# Mutating a minibinder against ApaG

The target was protein ApaG from Bdellovibrionota.

Target sequence: MNNLDFTYTEISSQVRVEVLPTFQIDRSDEENDYYFFSYEVSITNLGEYQCQLLNRYWTIKDGTGQVHNVRGKGVVGQQPKMAPGEEFSYTSSCPLETPTGNMRGKFEMVDHKGDKFWVTVPVFFLRRPETFH

Starting binder sequence: ERTYILRADVPLKVFNRAMRNSTKLIWKNPGVNPDSLIQGDEAIFQAEASEEALEVLEEIAGIFEEAAEEVAEEEGDEEILDGVTLELYEEEEQ

Structure prediction before any mutation:
């Protein structure tokens, strides 16, 4: 049992983003350099007006230092609208060819007036627990 | 404006095989973004519509089909194929 799962949190533009990554040993194949990580994202509108998530931007770095930039519309096939105080949560995955890596990013949001703004996703680490032998 | 969606709902062993076999393709094509439901063993891939994106999604679907056939043969269990649902479609957004 590992205790390395930590929740990463950042508040920006009156939106709170929380991320909980987990190494999924049962979905991984370490003999073939396949490390499956899941991450749960919770987004809470702390502001006074509705906002909507439009696009996501990720920077993913693996254990060799290779960097991939991902840009996509919405999250999990949705562009959620969040009323004041409302939370939207989803879980997605990041398979790596290394036992460690990290992700960071931002969401492009739109407010009730149609003006776009950025929400920061905290840097979070993807780590296979090092309990060997 | 237009988005291609590939939804793959498959048995766990098929999911693991197919995702492993798709990883390099996904990394080479940053416009194609996997989302997965861990407890549902469902993968959702989406991309802005283009010929290039469609070709990548069709290749991923083929990898899922091939993984399903391989797992069914290895397990000696053709019922695995009955648990495979792959849908590739276009969704227009407002």
């Amino acid at each position: 049992m590992n205790n390395l799962d930590f929740t990463y949190t950042e508040i920006s533009s009156q939106v709170r983003v929380e991320v909980l990554p987990t190494f999924q040993i049962d979905r991984s194949d370490e003999e073939n350099d396949y490390y499956f990580f899941s991450y749960e994202v919770s987004i809470t509108n702390l502001g006074e007006y509705q906002c909507q998530l439009l696009n996501r931007y990720w920077t993913i770095k693996d254990g060799t230092g290779q960097v991939h930039n991902v840009r996509g519309k919405g999250v999990v096939g949705q562009q959620p609208k969040m009323a004041p105080g409302e939370e939207f949560s989803y879980t997605s995955s990041c398979p790596l060819e290394t036992p460690t890596g990290n992700m960071r990013g931002k969401f492009e949001m739109v407010d009730h007036k149609g003006d776009k703004f950025w929400v920061t996703v905290p840097v979070f680490f993807l780590r296979r627990p090092e309990t060997f032998h | 404006e237009r988005t291609y969606i590939l939804r793959a709902d498959v048995p766990l062993k098929v999911f693991n095989r197919a995702m492993r076999n798709s990883t390099k393709l996904i990394w080479k094509n940053p416009g194609v973004n996997p989302d997965s439901l861990i407890q549902g063993d469902e993968a959702i891939f989406q991309a802005e519509a283009s010929e290039e994106a469609l070709e990548v999604l069709e290749e991923i679907a083929g990898i899922f089909e091939e993984a399903a056939e391989e797992v069914a043969e290895e397990e000696g269990d053709e019922e695995i194929l009955d648990g495979v649902t792959l849908e590739l479609y276009e969704e227009e957004e407002q």

All structures and changes in binding described here were predicted by a computational model, and none was measured.

## N16->L

The binder with N16->L was predicted to match the parent sequence, here the starting design. In the binder's first helix, N16 lay against target loop residue R27, and leucine did the same. Swapping an amide for a hydrocarbon added no contact, and the mutation was set aside.

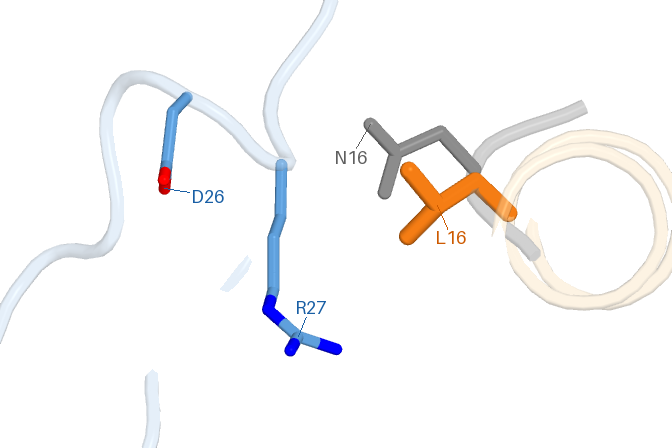
N16->L beside target D26 and R27, with the old side chain gray, the new one orange and target residues blue. Each close-up shows one of several predicted models, with close polar atoms joined by dashes; the text follows the consensus of the predictions, so the two can differ.

## T23->H and Q39->Y

T23->H with Q39->Y was expected to raise affinity for the target. Helix residue T23 had reached only target P95, whereas the larger histidine ring also met Y34, L96 and E97. Binder position 39, in the second strand, had no lasting target contact with either side chain. Histidine was therefore the likelier contributor, although it was not tested alone. Both mutations entered the parent sequence.

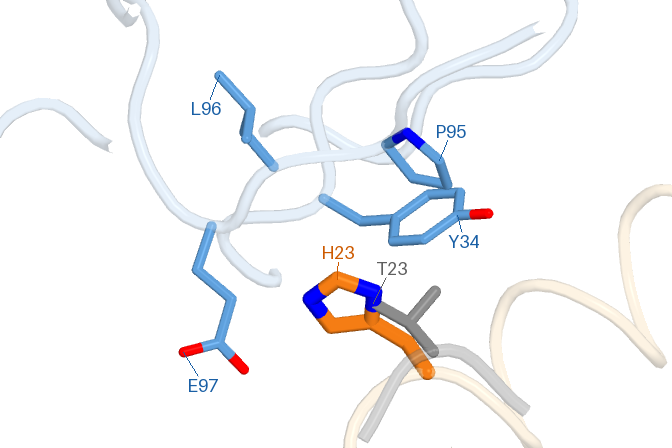
T23->H with target Y34, P95, L96 and E97.

## F15->V

Consider F15->V. Relative to the parent sequence, predicted affinity was sharply lowered. Helix residue F15 had rested on target F36, and with valine the model could not place the binder reliably. A short, branched side chain probably could not replace that aromatic packing, so F15 stayed.

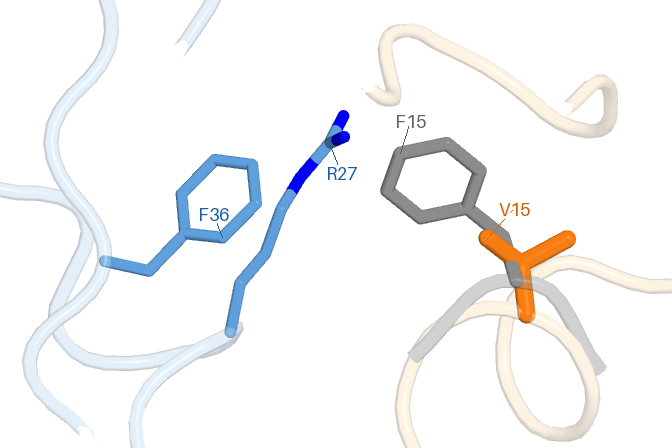
F15->V near target R27 and F36.

## D35->S

Computationally, the binder carrying D35->S bound far more favorably than the parent sequence. In the binder's second strand, D35 had formed a salt bridge with target R56, a hydrogen bond to S92 and packing against both R56 and V76. Serine retained only the aspartate's hydrogen bond to the V76 backbone.

Those local losses did not explain the gain, but the helix offered a clue. Binder M19 now touched target P95, binder R20 formed a backbone hydrogen bond with target Y34, and binder K24 reached target E97. Perhaps the smaller residue let the helix settle better, even as binder N33 and I38 gave up some contacts. This candidate became the parent sequence.

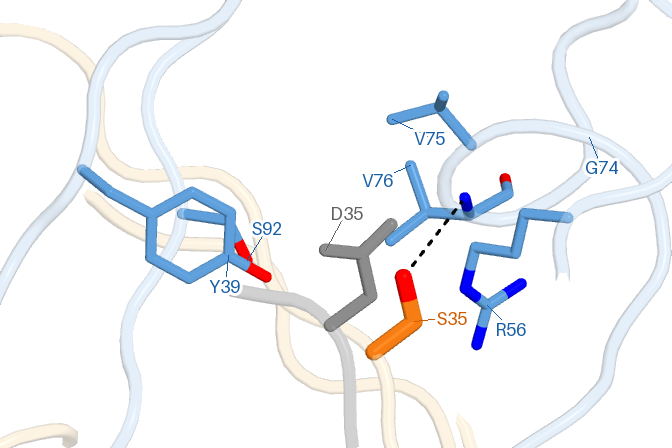
D35->S among target Y39, R56, G74, V75, V76 and S92.

## E48->P and Q94->V

The binder with E48->P and Q94->V was predicted to underperform the parent sequence by a wide margin. E48, in the third strand, lost its hydrogen bond to the target K73 backbone, and the recently gained contacts of binder M19, R20 and K24 vanished. The binder's terminal residue 94 had no stable contact before or after. Proline lacks a backbone NH and may have distorted the strand, though the mutations were not separated. Neither was kept.

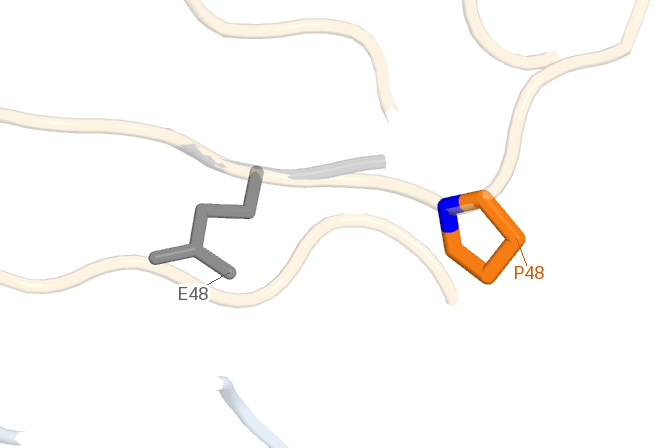
E48->P, with the old binder laid onto the new pose and no target residue close enough to draw.

## I26->Q

I26->Q was expected to lower affinity for the target greatly. Helix residue I26 had only grazed target H68, yet with glutamine the binder shifted position. Its M19, R20 and K24 lost contacts, while new ones arose elsewhere, including binder F15 against target R27. The isoleucine may have supported the binder's own hydrophobic packing, a role poorly suited to a polar amide. It was retained.

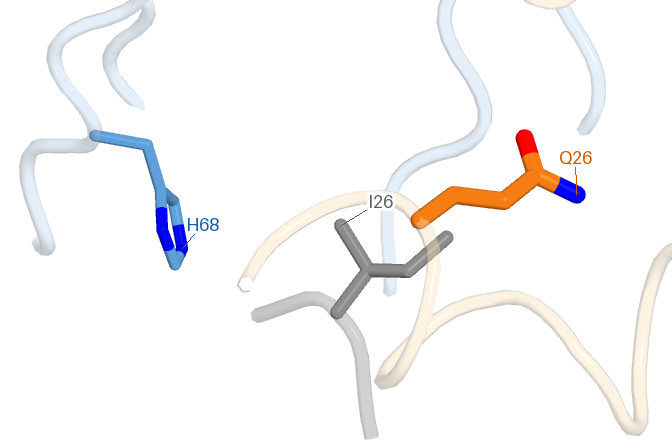
I26->Q beside target H68.

## N16->L, S35->D, S36->T and L37->M

Consider N16->L, S35->D, S36->T and L37->M together. Predicted affinity was raised relative to the parent sequence. In the helix, L16 now touched target F36 as well as R27. In the second strand, the restored D35 regained its salt bridge with target R56, T36 preserved the serine's hydrogen bonds with target S92 and S93, and M37 extended the leucine's packing from target V76 to Y90. Binder W27 also met target L96.

Broader hydrophobic contact plausibly helped, and threonine generally suits strands, but no single mutation could be credited. N16->L had been neutral alone and removing D35 had been favorable, suggesting that context mattered. All four were carried forward.

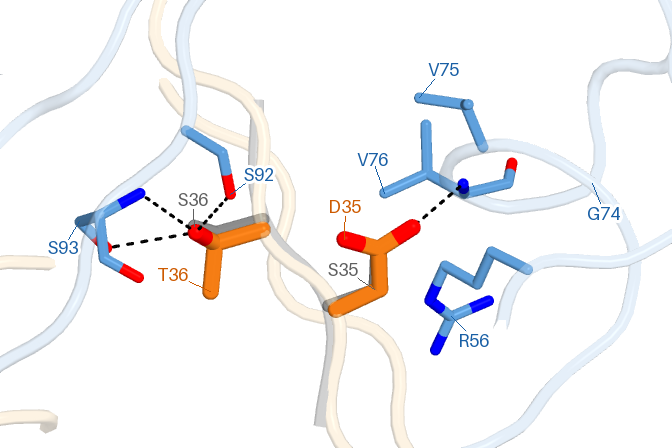
S36->T and S35->D with target R56, G74, V75, V76, S92 and S93.

## R20->H

Computationally, the binder carrying R20->H bound comparably to the parent sequence. Helix residue R20 had formed a salt bridge with target D29. Histidine substituted a hydrogen bond, kept the packing on D29 and Y34, and preserved the backbone hydrogen bond with Y34. A full positive charge thus seemed dispensable here. With no gain, R20 remained.

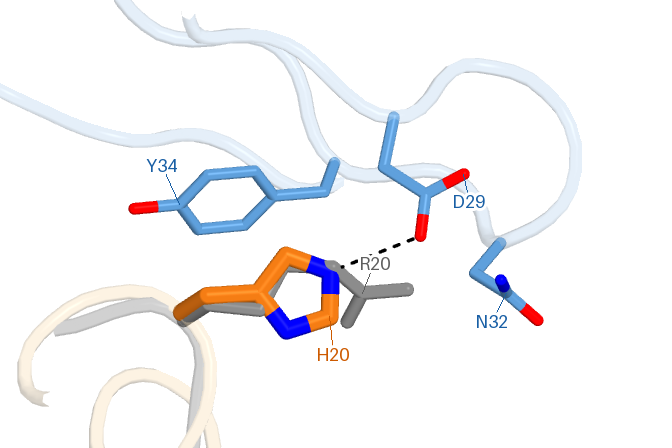
R20->H with target D29, N32 and Y34.

## H23->V and I38->E

The binder with H23->V and I38->E was predicted to fall far short of the parent sequence. In the helix, valine still touched target Y34 and P95 but missed E97. In the second strand, glutamate lay against target T91 but lost the isoleucine's packing on F36 and its backbone pairing with T91. Binder L16 also left target F36. Either mutation could have been responsible, and both were dropped.

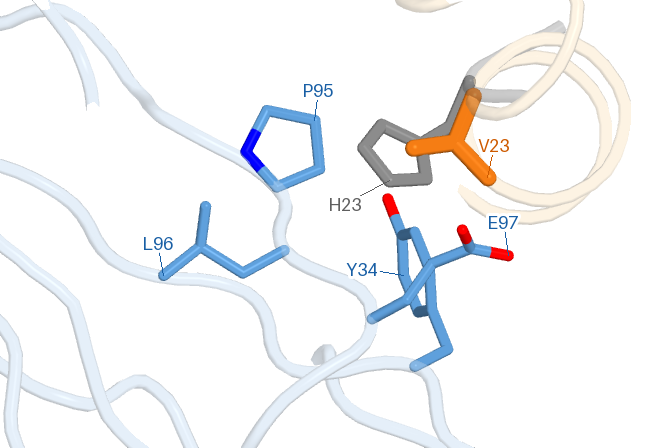
H23->V with target Y34, P95, L96 and E97.

## F15->M and W27->N

F15->M with W27->N was expected to reduce affinity severely, and no dependable complex emerged. In the parent's helix, F15 had contacted target F36, while W27 had spread across target I60, D62, Q66, H68 and L96. A small polar asparagine probably could not cover that surface, though methionine's lack of a ring may also have mattered. Both aromatic residues stayed.

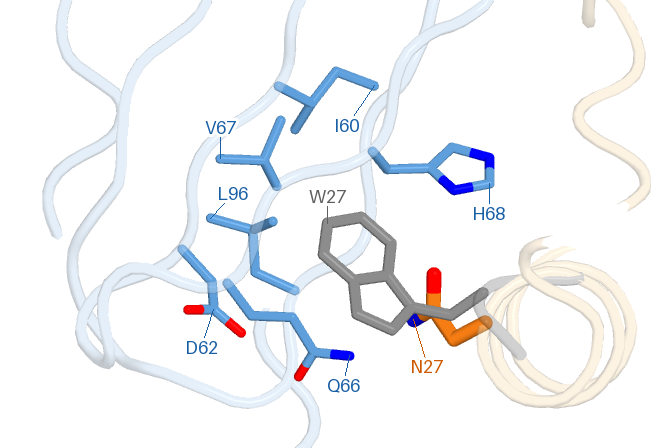
W27->N, laid onto the earlier design's pose, with target I60, D62, Q66, V67, H68 and L96.

## F15->S

Consider F15->S. Predicted affinity fell far below that of the parent sequence. Serine lost the contact with target F36, binder M19 left target P95, and the salt bridge from binder K24 to target E97 broke. Together with the valine result, this suggested that a large ring here helped seat the whole helix. The mutation was discarded.

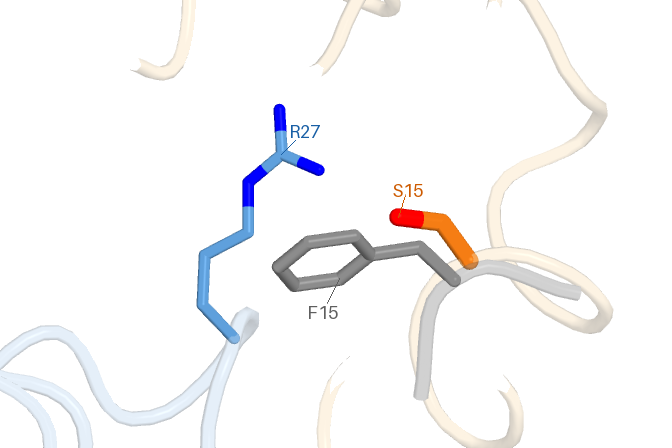
F15->S near target R27, with the old binder laid onto the new pose.

## M19->R, K24->Y, D35->N and M37->I

Computationally, the binder carrying M19->R, K24->Y, D35->N and M37->I bound much less favorably than the parent sequence, with no trustworthy placement on the target. In the helix, a charge replaced the methionine on target P95, and tyrosine removed the charge facing target E97. In the strand, asparagine neutralized the partner of target R56, and a branched residue replaced the methionine spanning target V76 and Y90. The cause could not be isolated, and none was adopted.

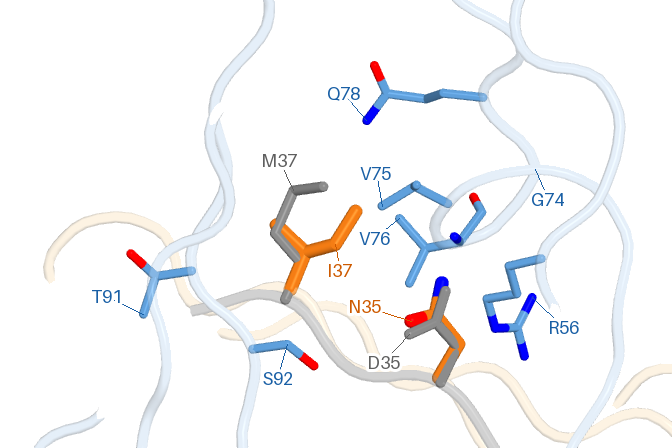
D35->N and M37->I, laid onto the earlier design's pose, with target R56, G74, V75, V76, Q78, T91 and S92.

## I44->M

The binder with I44->M was predicted to perform on a par with the parent sequence. At this third-strand position, both side chains lay against target V76, which apparently accepted either hydrophobic shape. Nearby contacts slipped, including binder M37 on target Y90, without evident cost. I44 was left in place.

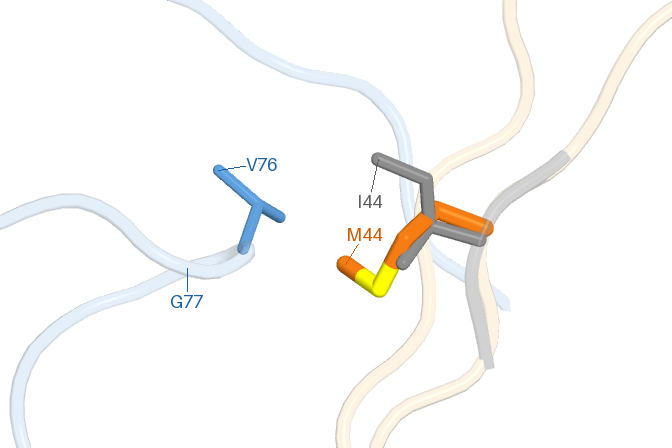
I44->M beside target V76 and G77.

## W27->F, N33->R, P34->L and D35->I

Combining W27->F, N33->R, P34->L and D35->I was expected to lower affinity drastically, and the binding position became uncertain. Phenylalanine shrank the helix's broad tryptophan. In the second strand, N33 had hydrogen-bonded to the target R71 backbone, P34 had sat on target V70, and D35 had paired with target R56. Adding a positive charge and removing a negative one near these arginines may have been unfavorable, but blame could not be apportioned. The parent sequence was unchanged.

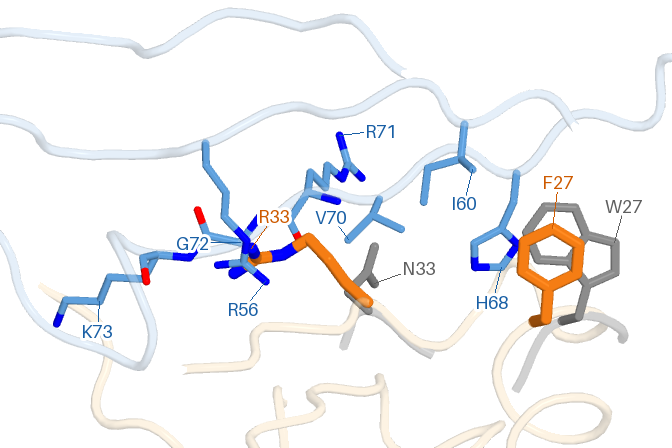
W27->F and N33->R, laid onto the earlier design's pose, with target R56, I60, H68, V70, R71, G72 and K73.

## I38->E

Consider I38->E alone. Relative to the parent sequence, modelled affinity was greatly lowered. Glutamate hydrogen-bonded to target Q24 and touched target S38 and T91, but again lost the F36 packing and the backbone pairing with T91. Binder M19 and H23 also left target P95. New polar contacts apparently could not replace hydrophobic packing here, and this mutation could have accounted for the earlier loss alongside H23->V. It was not kept.

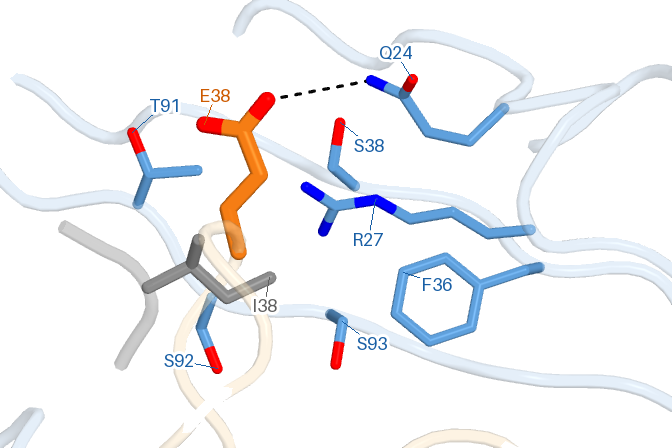
I38->E among target Q24, R27, F36, S38, T91, S92 and S93.

## K24->N and E48->I

Computationally, the binder carrying K24->N and E48->I bound about as well as the parent sequence. Helix position 24 lost its salt bridge with target E97, but binder K28 formed one instead, possibly compensating. Strand position 48 lost its hydrogen bond to the target K73 backbone and only brushed that residue. This hinted that the earlier E48->P candidate had suffered from more than a missing hydrogen bond. Neither mutation was carried forward.

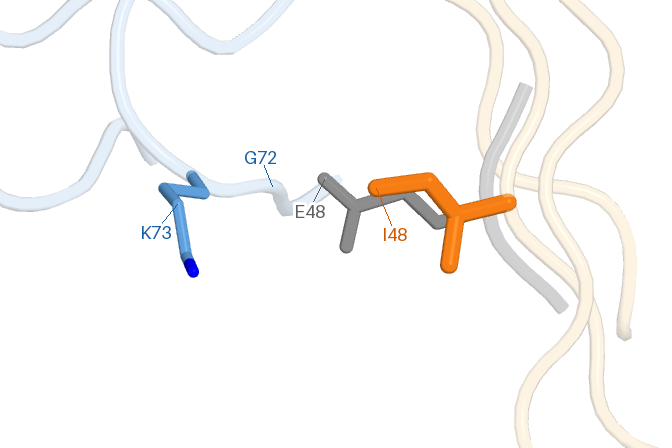
E48->I beside target G72 and K73.

## L12->S, L16->E, H23->N and I38->A

The binder with L12->S, L16->E, H23->N and I38->A was predicted to be much weaker than the parent sequence. In the helix, S12 lost a faint contact with target R27, E16 formed a salt bridge with R27 but left F36, and N23 retained only target Y34. In the strand, A38 kept the backbone pairing with target T91 but also left F36. The collective loss of packing probably outweighed the new salt bridge, and the candidate was set aside.

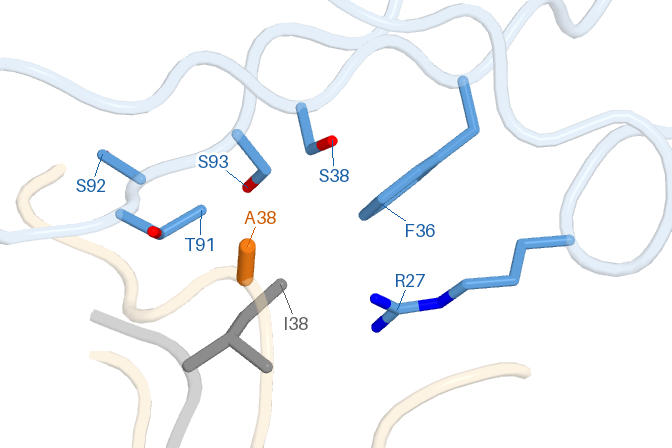
I38->A with target R27, F36, S38, T91, S92 and S93.

## The final design

The best candidate carried N16->L, T23->H, S36->T, L37->M and Q39->Y, with position 35 back at aspartate. Its interface was modelled with confidence, and it was predicted to bind far better than the starting design.

Final binder sequence: ERTYILRADVPLKVFLRAMRNSHKLIWKNPGVNPDTMIYGDEAIFQAEASEEALEVLEEIAGIFEEAAEEVAEEEGDEEILDGVTLELYEEEEQ

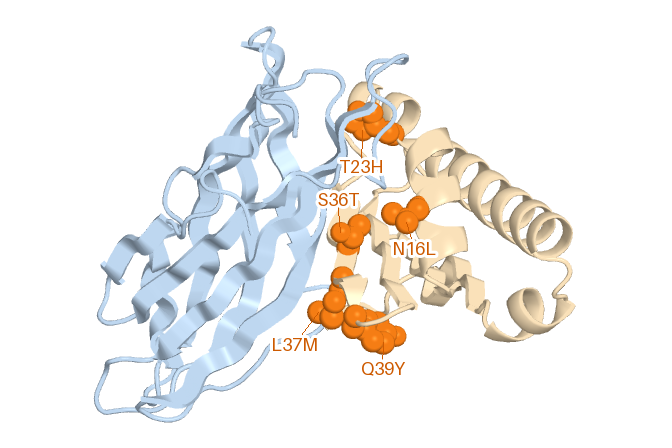
The final complex, with the target pale blue, the binder pale orange and side chains that differ from the start as orange spheres.

## What the predictions favored

The predictions favored hydrophobic cover for target F36: an aromatic ring at binder position 15 and a sizeable aliphatic residue at 38, accompanied by L16. Along the helix, they favored M19 on target P95, a ring such as H23 reaching target Y34, P95 and E97, and the broad W27 over target I60 and H68. Support for these last three came only from combined mutations.

In the second strand, the favored design had a hydroxyl at binder position 36 for target S92 and S93, and a flexible hydrophobic residue at 37 for target V76 and Y90. Binder position 35 accommodated aspartate or serine, both hydrogen-bonding to the target V76 backbone. Binder positions 20, 24, 44 and 48 tolerated the histidine, asparagine, methionine and isoleucine tried there, respectively.

The predictions disfavored shrinking binder F15, charging position 38, replacing I26 with a polar residue and, probably, placing proline in the third strand. Overall, they rewarded preserved packing around target F36 and P95 more consistently than added salt bridges.